Reading a nanobody interface with a Sphingobacterium phage-associated protein

Target sequence, possibly a single domain of the phage-associated protein: MKFDIFEYFIFKSLIHLQTNGKDNDLSILKCVKLCFFFSTVEDEEGDSLLETFNDIYAMPLGHVEASIYSAMKNDNYRFFSFDRVKTSLKVDRLSFDNFDQEIKIIVDRKFQILLTKNPNLLFMSAYDLVELSHQWFSWRYFYSEAKKNSLLKMKIPTEVVKTENKIYLF

Starting nanobody (VHH) sequence: QVQLQESGGGLVQAGGSLRLSCAASGYTDSLYEMGWYRQAPGKEREFVAAIFRNGGTDYADSVKGRFTISRDNAKNTVYLQMNSLKPEDTAVYYCAAVLFYEIDPFYWGQGTQVTVSS

Backbone model:
Amino acid sequence: MKFDIFEYFIFKSLIHLQTNGKDNDLSILKCVKLCFFFSTVEDEEGDSLLETFNDIYAMPLGHVEASIYSAMKNDNYRFFSFDRVKTSLKVDRLSFDNFDQEIKIIVDRKFQILLTKNPNLLFMSAYDLVELSHQWFSWRYFYSEAKKNSLLKMKIPTEVVKTENKIYLF
Amino acid sequence: QVQLQESGGGLVQAGGSLRLSCAASGYTDSLYEMGWYRQAPGKEREFVAAIFRNGGTDYADSVKGRFTISRDNAKNTVYLQMNSLKPEDTAVYYCAAVLFYEIDPFYWGQGTQVTVSS
Repeated sequence: MKFDIFEYFIFKSLIHLQTNGKDNDLSILKCVKLCFFFSTVEDEEGDSLLETFNDIYAMPLGHVEASIYSAMKNDNYRFFSFDRVKTSLKVDRLSFDNFDQEIKIIVDRKFQILLTKNPNLLFMSAYDLVELSHQWFSWRYFYSEAKKNSLLKMKIPTEVVKTENKIYLF
Repeated sequence: QVQLQESGGGLVQAGGSLRLSCAASGYTDSLYEMGWYRQAPGKEREFVAAIFRNGGTDYADSVKGRFTISRDNAKNTVYLQMNSLKPEDTAVYYCAAVLFYEIDPFYWGQGTQVTVSS
């Protein structure tokens, strides 16, 4: 479920860039940053995707969902491959016809909420997305704790991300 | 693709000073964070200091007030000014860099020995 939700979110993101005349700049880093912000948006009931995207670490370049990132490194997605420049299609034709309709509904709704929070989020550079992520208490606190313990990263408790003040704009 | 070259290590008496330098070469336009770690014999590597692209700094508690990290962006060089040195500061000091386009790799220098005698 997590990986299908992410891959469909990437599809929605590519279409959004294309329909707005933007180049495909969905690098690994940008995808991981967007995944974080996407996972945190709350619907009208207050529900986010953080129970699904619950493997989040504070790393030097911001929040990283480790299983999502690991699957990118291992080329374990169905439709897309990722490199430091962009997202590429690795199948001859892209089709979500056999995709679970519940996933499409969830992603479509959360994607629209994300765009409501910041209509320009997908157009921001990866650098700006990193700097935005660094304003979150969850990153500031847990990355500082990692350094105090001479670690390169630290897992962030899901409840911290769920309850902190959420920042989608500078 | 980034190479880090440390210099400035050596032998110094307690209470003395040293200045370490770390020059970055290669693919340096992507440098986001540079810093220093150290490892004493038989101990795990520990964080010393870092400087971010925006000029922000961070220090380990054990060195705060004695060590100062700084950066020359034109030269892609980071400095560690080490004052009031103690025998406990004896270690191999490693320069480290985080590149913007990669999420988890730290790049490391070969290290420079700092020895503080009493």

The target site is largely helical. It includes hydrophobic Leu29, Val32, Pro60, Leu61 and Leu152, aromatic Tyr69, Tyr127 and Tyr143, and charged Lys73, Arg84, Glu131 and Lys147. Numbering runs sequentially along each chain rather than following an antibody scheme.

All structures and binding outcomes here are computed, with no experiment behind them. Each mutant is made from, and compared with, the best design so far, called the baseline.

1. Q: How is I103F/D104T, in CDR3, predicted to fare against the starting design? A: Far worse, with no reliable pose. In the baseline, binder Ile103 nestles among target Ile28, Leu29, Val32, Met59, Val64 and Tyr69, while binder Asp104 bonds to target Tyr69 and Lys73. Phenylalanine may crowd the pocket and threonine gives up the charge, but their effects cannot be separated.

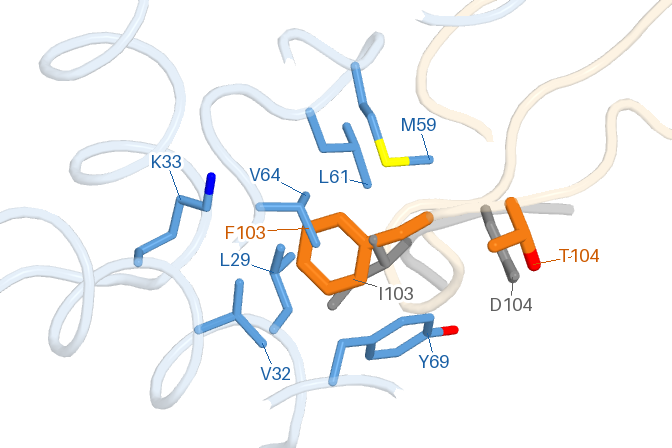
I103F/D104T near target Leu29, Val32 and Tyr69, with old side chains gray, new ones orange and target residues blue. The close-ups each come from a single predicted structure, whose polar contacts are dashed; the text goes by what most predictions agree on, which may be fewer bonds.

2. Q: Is the CDR3 mutant Y101N predicted to bind more strongly? A: Yes, and it becomes the baseline. Binder Tyr101 packs against and hydrogen-bonds to target Arg84, whereas the compact Asn101 bonds to that residue's backbone. The loop may settle differently, since binder Glu102 gains a salt bridge to Arg84 and binder Pro105 meets target Pro60.

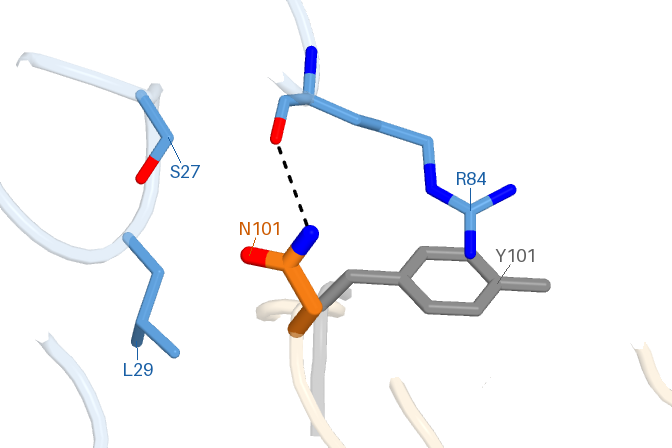
Y101N with target Ser27, Leu29 and Arg84.

3. Q: Is F106R, in CDR3, a predicted help, a hindrance or neither? A: A large hindrance. Binder Phe106 rests on target Pro60 and Leu152, and with arginine there the model cannot place the nanobody confidently. Losing the ring's hydrophobic packing may be costly in this version of the loop.

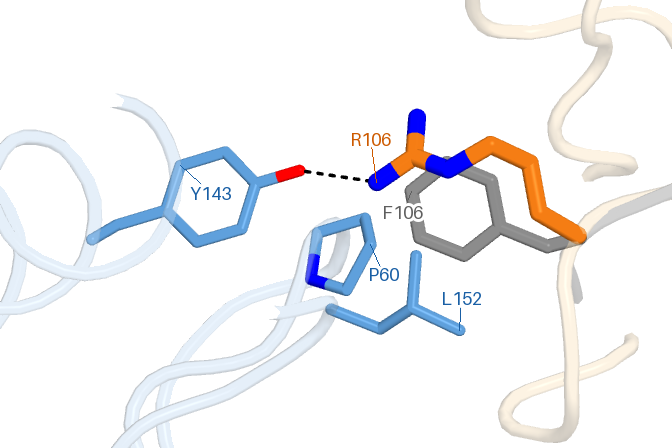
F106R with target Pro60, Tyr143 and Leu152.

4. Q: Is predicted binding preserved in F106L? A: No, it is greatly reduced, and no dependable pose emerges. Leucine is hydrophobic, but perhaps too short to span target Pro60 and Leu152 as the ring does.

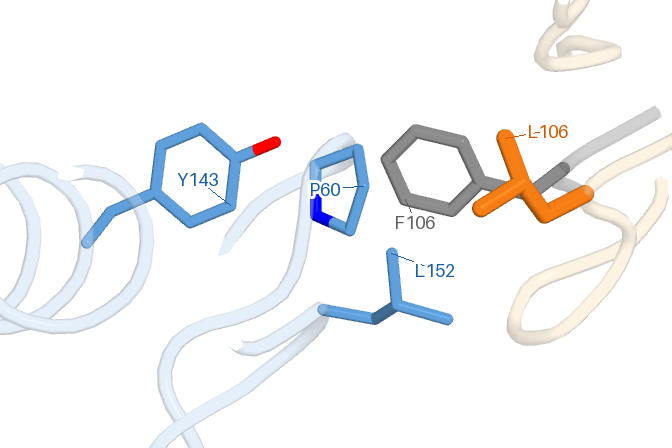
F106L with target Pro60, Tyr143 and Leu152.

5. Q: What happens to predicted binding with F106M? A: It decreases. Binder Met106 keeps target Leu152 but loses Pro60. Other contacts go too: binder Asn101 with target Arg84, binder Pro105 with target Pro60, and binder Trp108 with target Leu152. A flexible chain seems only a partial stand-in for the ring.

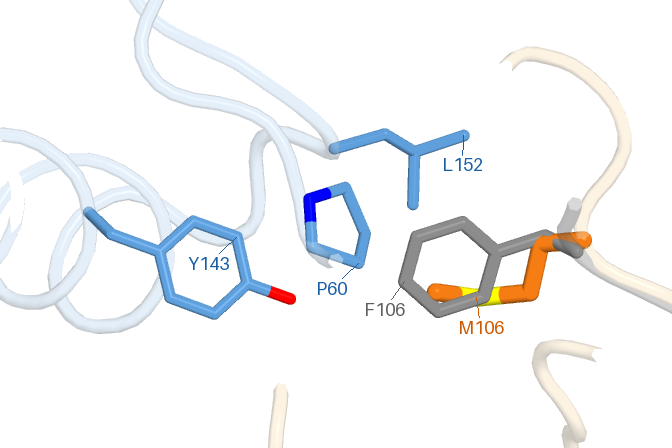
F106M with target Pro60, Tyr143 and Leu152.

6. Q: Does N101R improve the modelled fit? A: No, predicted binding is about unchanged, so Asn101 stays. Binder Arg101 only grazes target Arg84, losing the backbone hydrogen bond, and binder Tyr32 slips off target Val130. Those losses apparently cost little here.

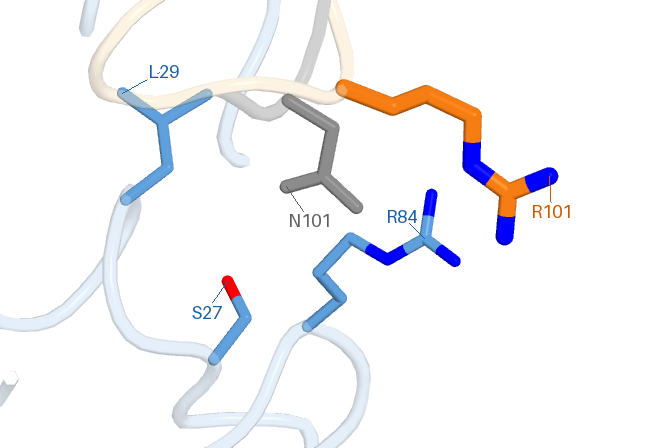
N101R with target Ser27, Leu29 and Arg84.

7. Q: How does D29S/F100H fare in the prediction? A: Far worse, without a trustworthy pose. Binder Asp29, in CDR1, has no lasting contact in this baseline, while Phe100, in CDR3, lies against target Leu29, Leu61, Ala126 and Tyr127. Polar histidine plausibly suits that greasy patch poorly, though neither substitution is tested alone.

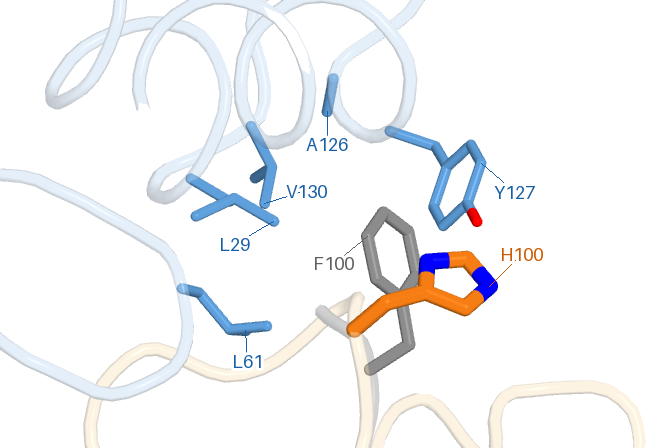
F100H with target Leu29, Leu61, Ala126, Tyr127 and Val130.

8. Q: Is N101T predicted to bind more strongly? A: No, more weakly. Binder Thr101 loses the hydrogen bond to the target Arg84 backbone, and binder Tyr32 leaves target Val130. N101R loses the same contacts without penalty, so they do not explain the drop.

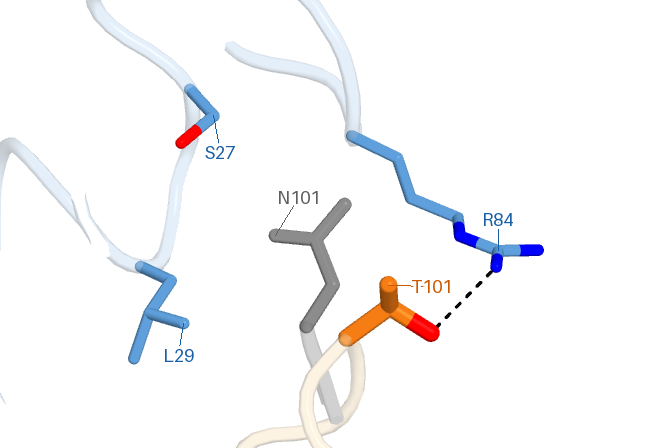
N101T with target Ser27, Leu29 and Arg84.

9. Q: What is the computed verdict on S30I/F100L? A: Neither help nor hindrance, and the baseline stands. Binder position 30, in CDR1, makes no consistent contact before or after. Binder Leu100 keeps target Leu29 and Tyr127 but not Leu61 or Ala126. Binder Asn101 and Glu102 lose their bonds to target Arg84, as does binder Asp104 to target Tyr69. A smaller hydrophobic residue seems tolerable at 100, at least in this pairing.

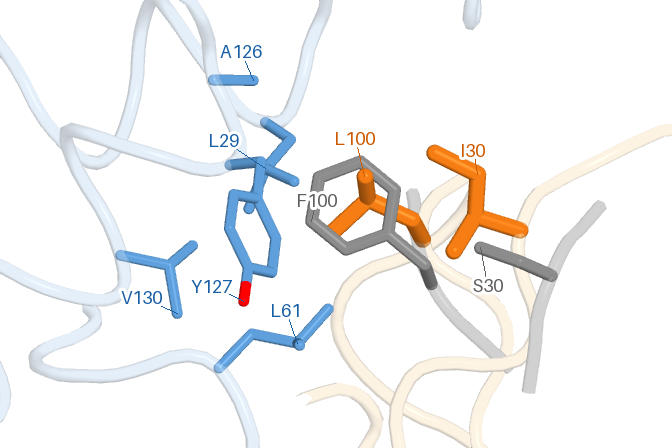
S30I/F100L with target Leu29, Tyr127 and Val130.

10. Q: Is predicted binding preserved in the CDR3 mutant P105T? A: Preserved and greatly improved, making this the baseline. Binder Thr105 gives up proline's contact with target Pro60 and forms no stable one of its own. The gains lie in CDR2, where binder Phe52 packs against target Trp139 and Tyr143, and binder Asn54 hydrogen-bonds to target Glu131. Removing proline's backbone constraint may let the whole nanobody seat better.

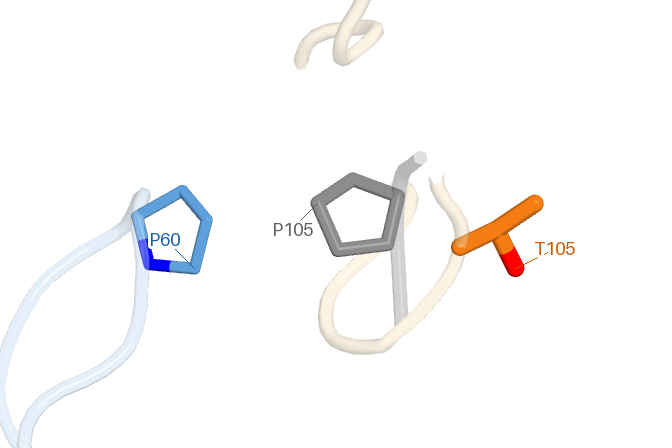
P105T with target Pro60.

11. Q: With Thr105 in place, what does N101R do to predicted binding? A: Binding falls sharply. Binder Asn101 now only brushes the target, but Arg101 presses its positive charge against target Arg84, which loses a salt bridge with binder Asp29. Added packing by binder Val98 and Phe100 does not compensate. Repulsion is a likely cause, since the tolerated arginine of mutant 6 scarcely reaches Arg84.

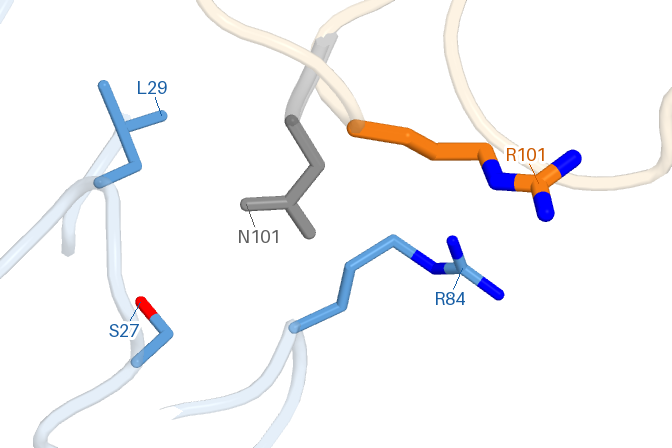
N101R with target Ser27, Leu29 and Arg84.

12. Q: Does I103D improve modelled complementarity? A: No, predicted binding worsens greatly. Binder Ile103 contacts target Leu29, Val32, Val64 and Tyr69, of which aspartate keeps just Tyr69, although binder Asp104 picks up target Met59. A charge in this hydrophobic pocket probably sheds water with little in return.

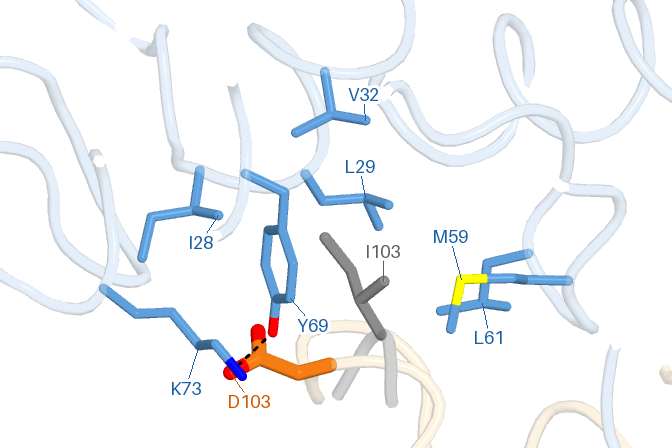
I103D with target Leu29, Val32, Tyr69 and Lys73.

13. Q: How is the reversion N101Y predicted to fare? A: Worse. Binder Tyr101 packs on target Arg84, which asparagine only skims, while binder Asp29 loses its salt bridge to Arg84 and binder Trp108 leaves target Leu152. The ring may disturb its surroundings when it leans on Arg84.

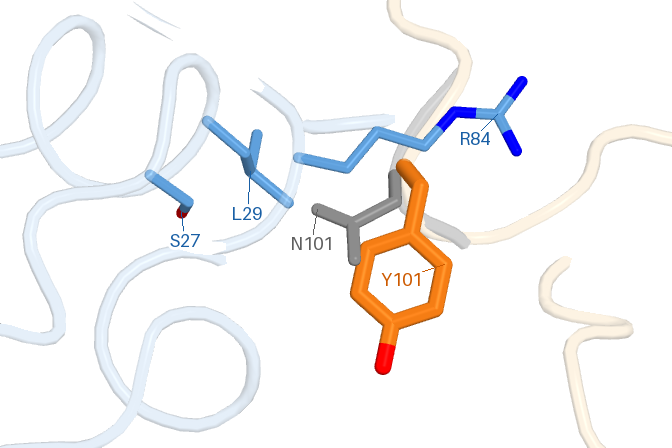
N101Y with target Ser27, Leu29 and Arg84.

14. Q: Is G56D/F106R predicted to bind more strongly? A: Yes, and both substitutions enter the baseline. In CDR2, binder Asp56 lightly meets target Arg140, where glycine has no regular partner. Binder Arg106 keeps target Leu152 and trades Pro60 for a hydrogen bond to Tyr143. Binder Asp58 gains packing and a salt bridge with target Lys147, while binder Ile103 leaves target Val64 and binder Trp108 leaves target Leu152. The contrast with mutant 3 may reflect Thr105, Asp56 or both, and neither new substitution can take sole credit.

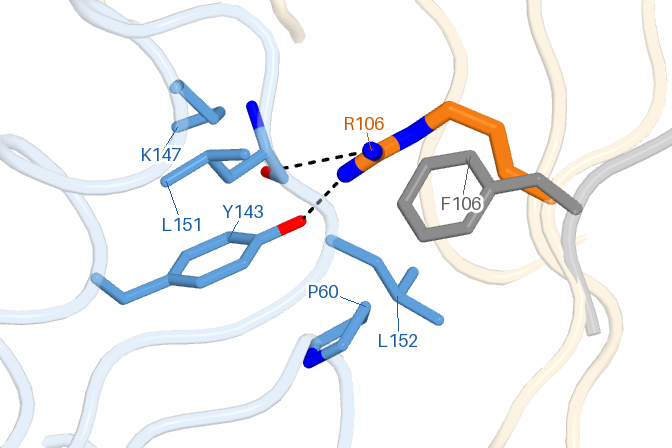
F106R with target Pro60, Tyr143, Lys147 and Leu152.

15. Q: On this baseline, is N101Y a predicted help or hindrance? A: Neither, really, and Asn101 remains. Like asparagine, binder Tyr101 now makes only glancing contact with target Arg84. Binder Phe100 gains target Val130, while binder Asp58 loses packing on target Lys147. Binder Asp29 again loses its salt bridge, so that loss alone cannot explain mutants 11 and 13.

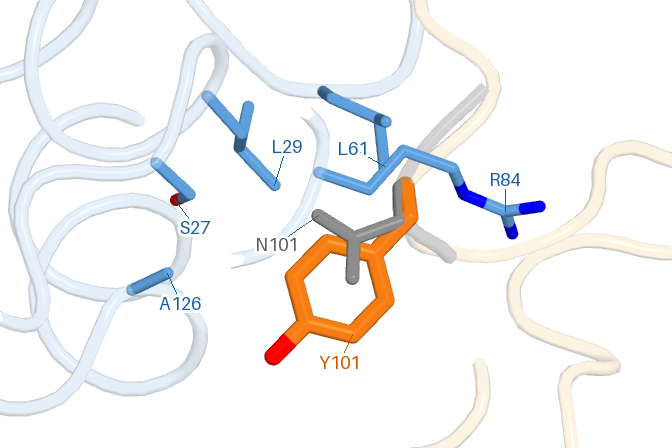
N101Y with target Ser27, Leu29, Leu61 and Arg84.

16. Q: Is predicted binding preserved in the CDR2 mutant N54Y? A: Yes, essentially, but it is not carried forward. Binder Tyr54 still packs on target Glu131, but trades asparagine's hydrogen bond there for packing and a hydrogen bond with target His134. Binder Tyr32 loses its own bond to His134, and binder Phe100 exchanges target Leu61 for Val130. Gains and losses seem to cancel.

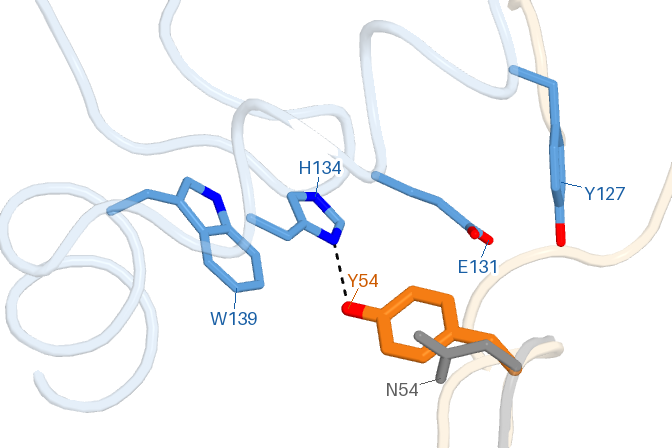
N54Y with target Tyr127, Glu131, His134 and Trp139.

The best design is mutant 14, which carries G56D/Y101N/P105T/F106R. It has a confidently modelled interface and is predicted to bind far better than the start.

Final sequence: QVQLQESGGGLVQAGGSLRLSCAASGYTDSLYEMGWYRQAPGKEREFVAAIFRNGDTDYADSVKGRFTISRDNAKNTVYLQMNSLKPEDTAVYYCAAVLFNEIDTRYWGQGTQVTVSS

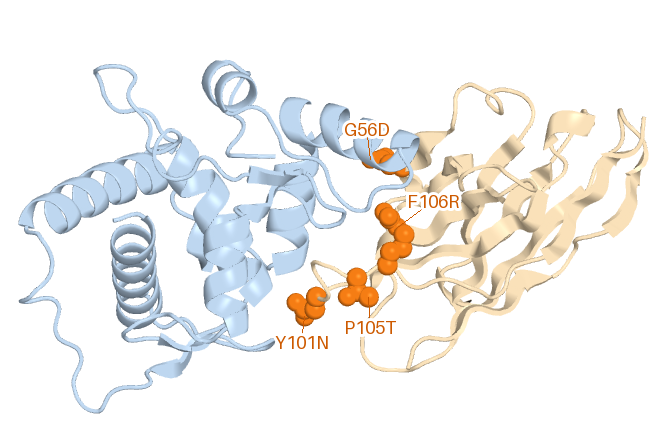
The final complex, with the target pale blue, the binder pale orange and side chains that differ from the start as orange spheres.

What this target wants, according to the predictions, is hydrophobic packing from CDR3 with complementary charges nearby. They favor isoleucine at binder position 103, against target Leu29, Met59 and Tyr69, and phenylalanine or possibly leucine at 100, against target Leu29 and Tyr127. Binder Asp29, Glu33, Asp58 and Asp104 meet target Arg84, Lys147 and Lys73, while binder Tyr32 and Phe52 lie around target His134, though none of these is substituted alone.

On the binder, the predictions also favor threonine over proline at 105, and asparagine at 101, which no alternative beats. Position 106 depends on context: phenylalanine is preferred beside Pro105, while arginine works with Thr105 and Asp56. They disfavor aspartate at 103, leucine or methionine at 106 beside Pro105, the pairs I103F/D104T and D29S/F100H, and a positive charge pressed against target Arg84.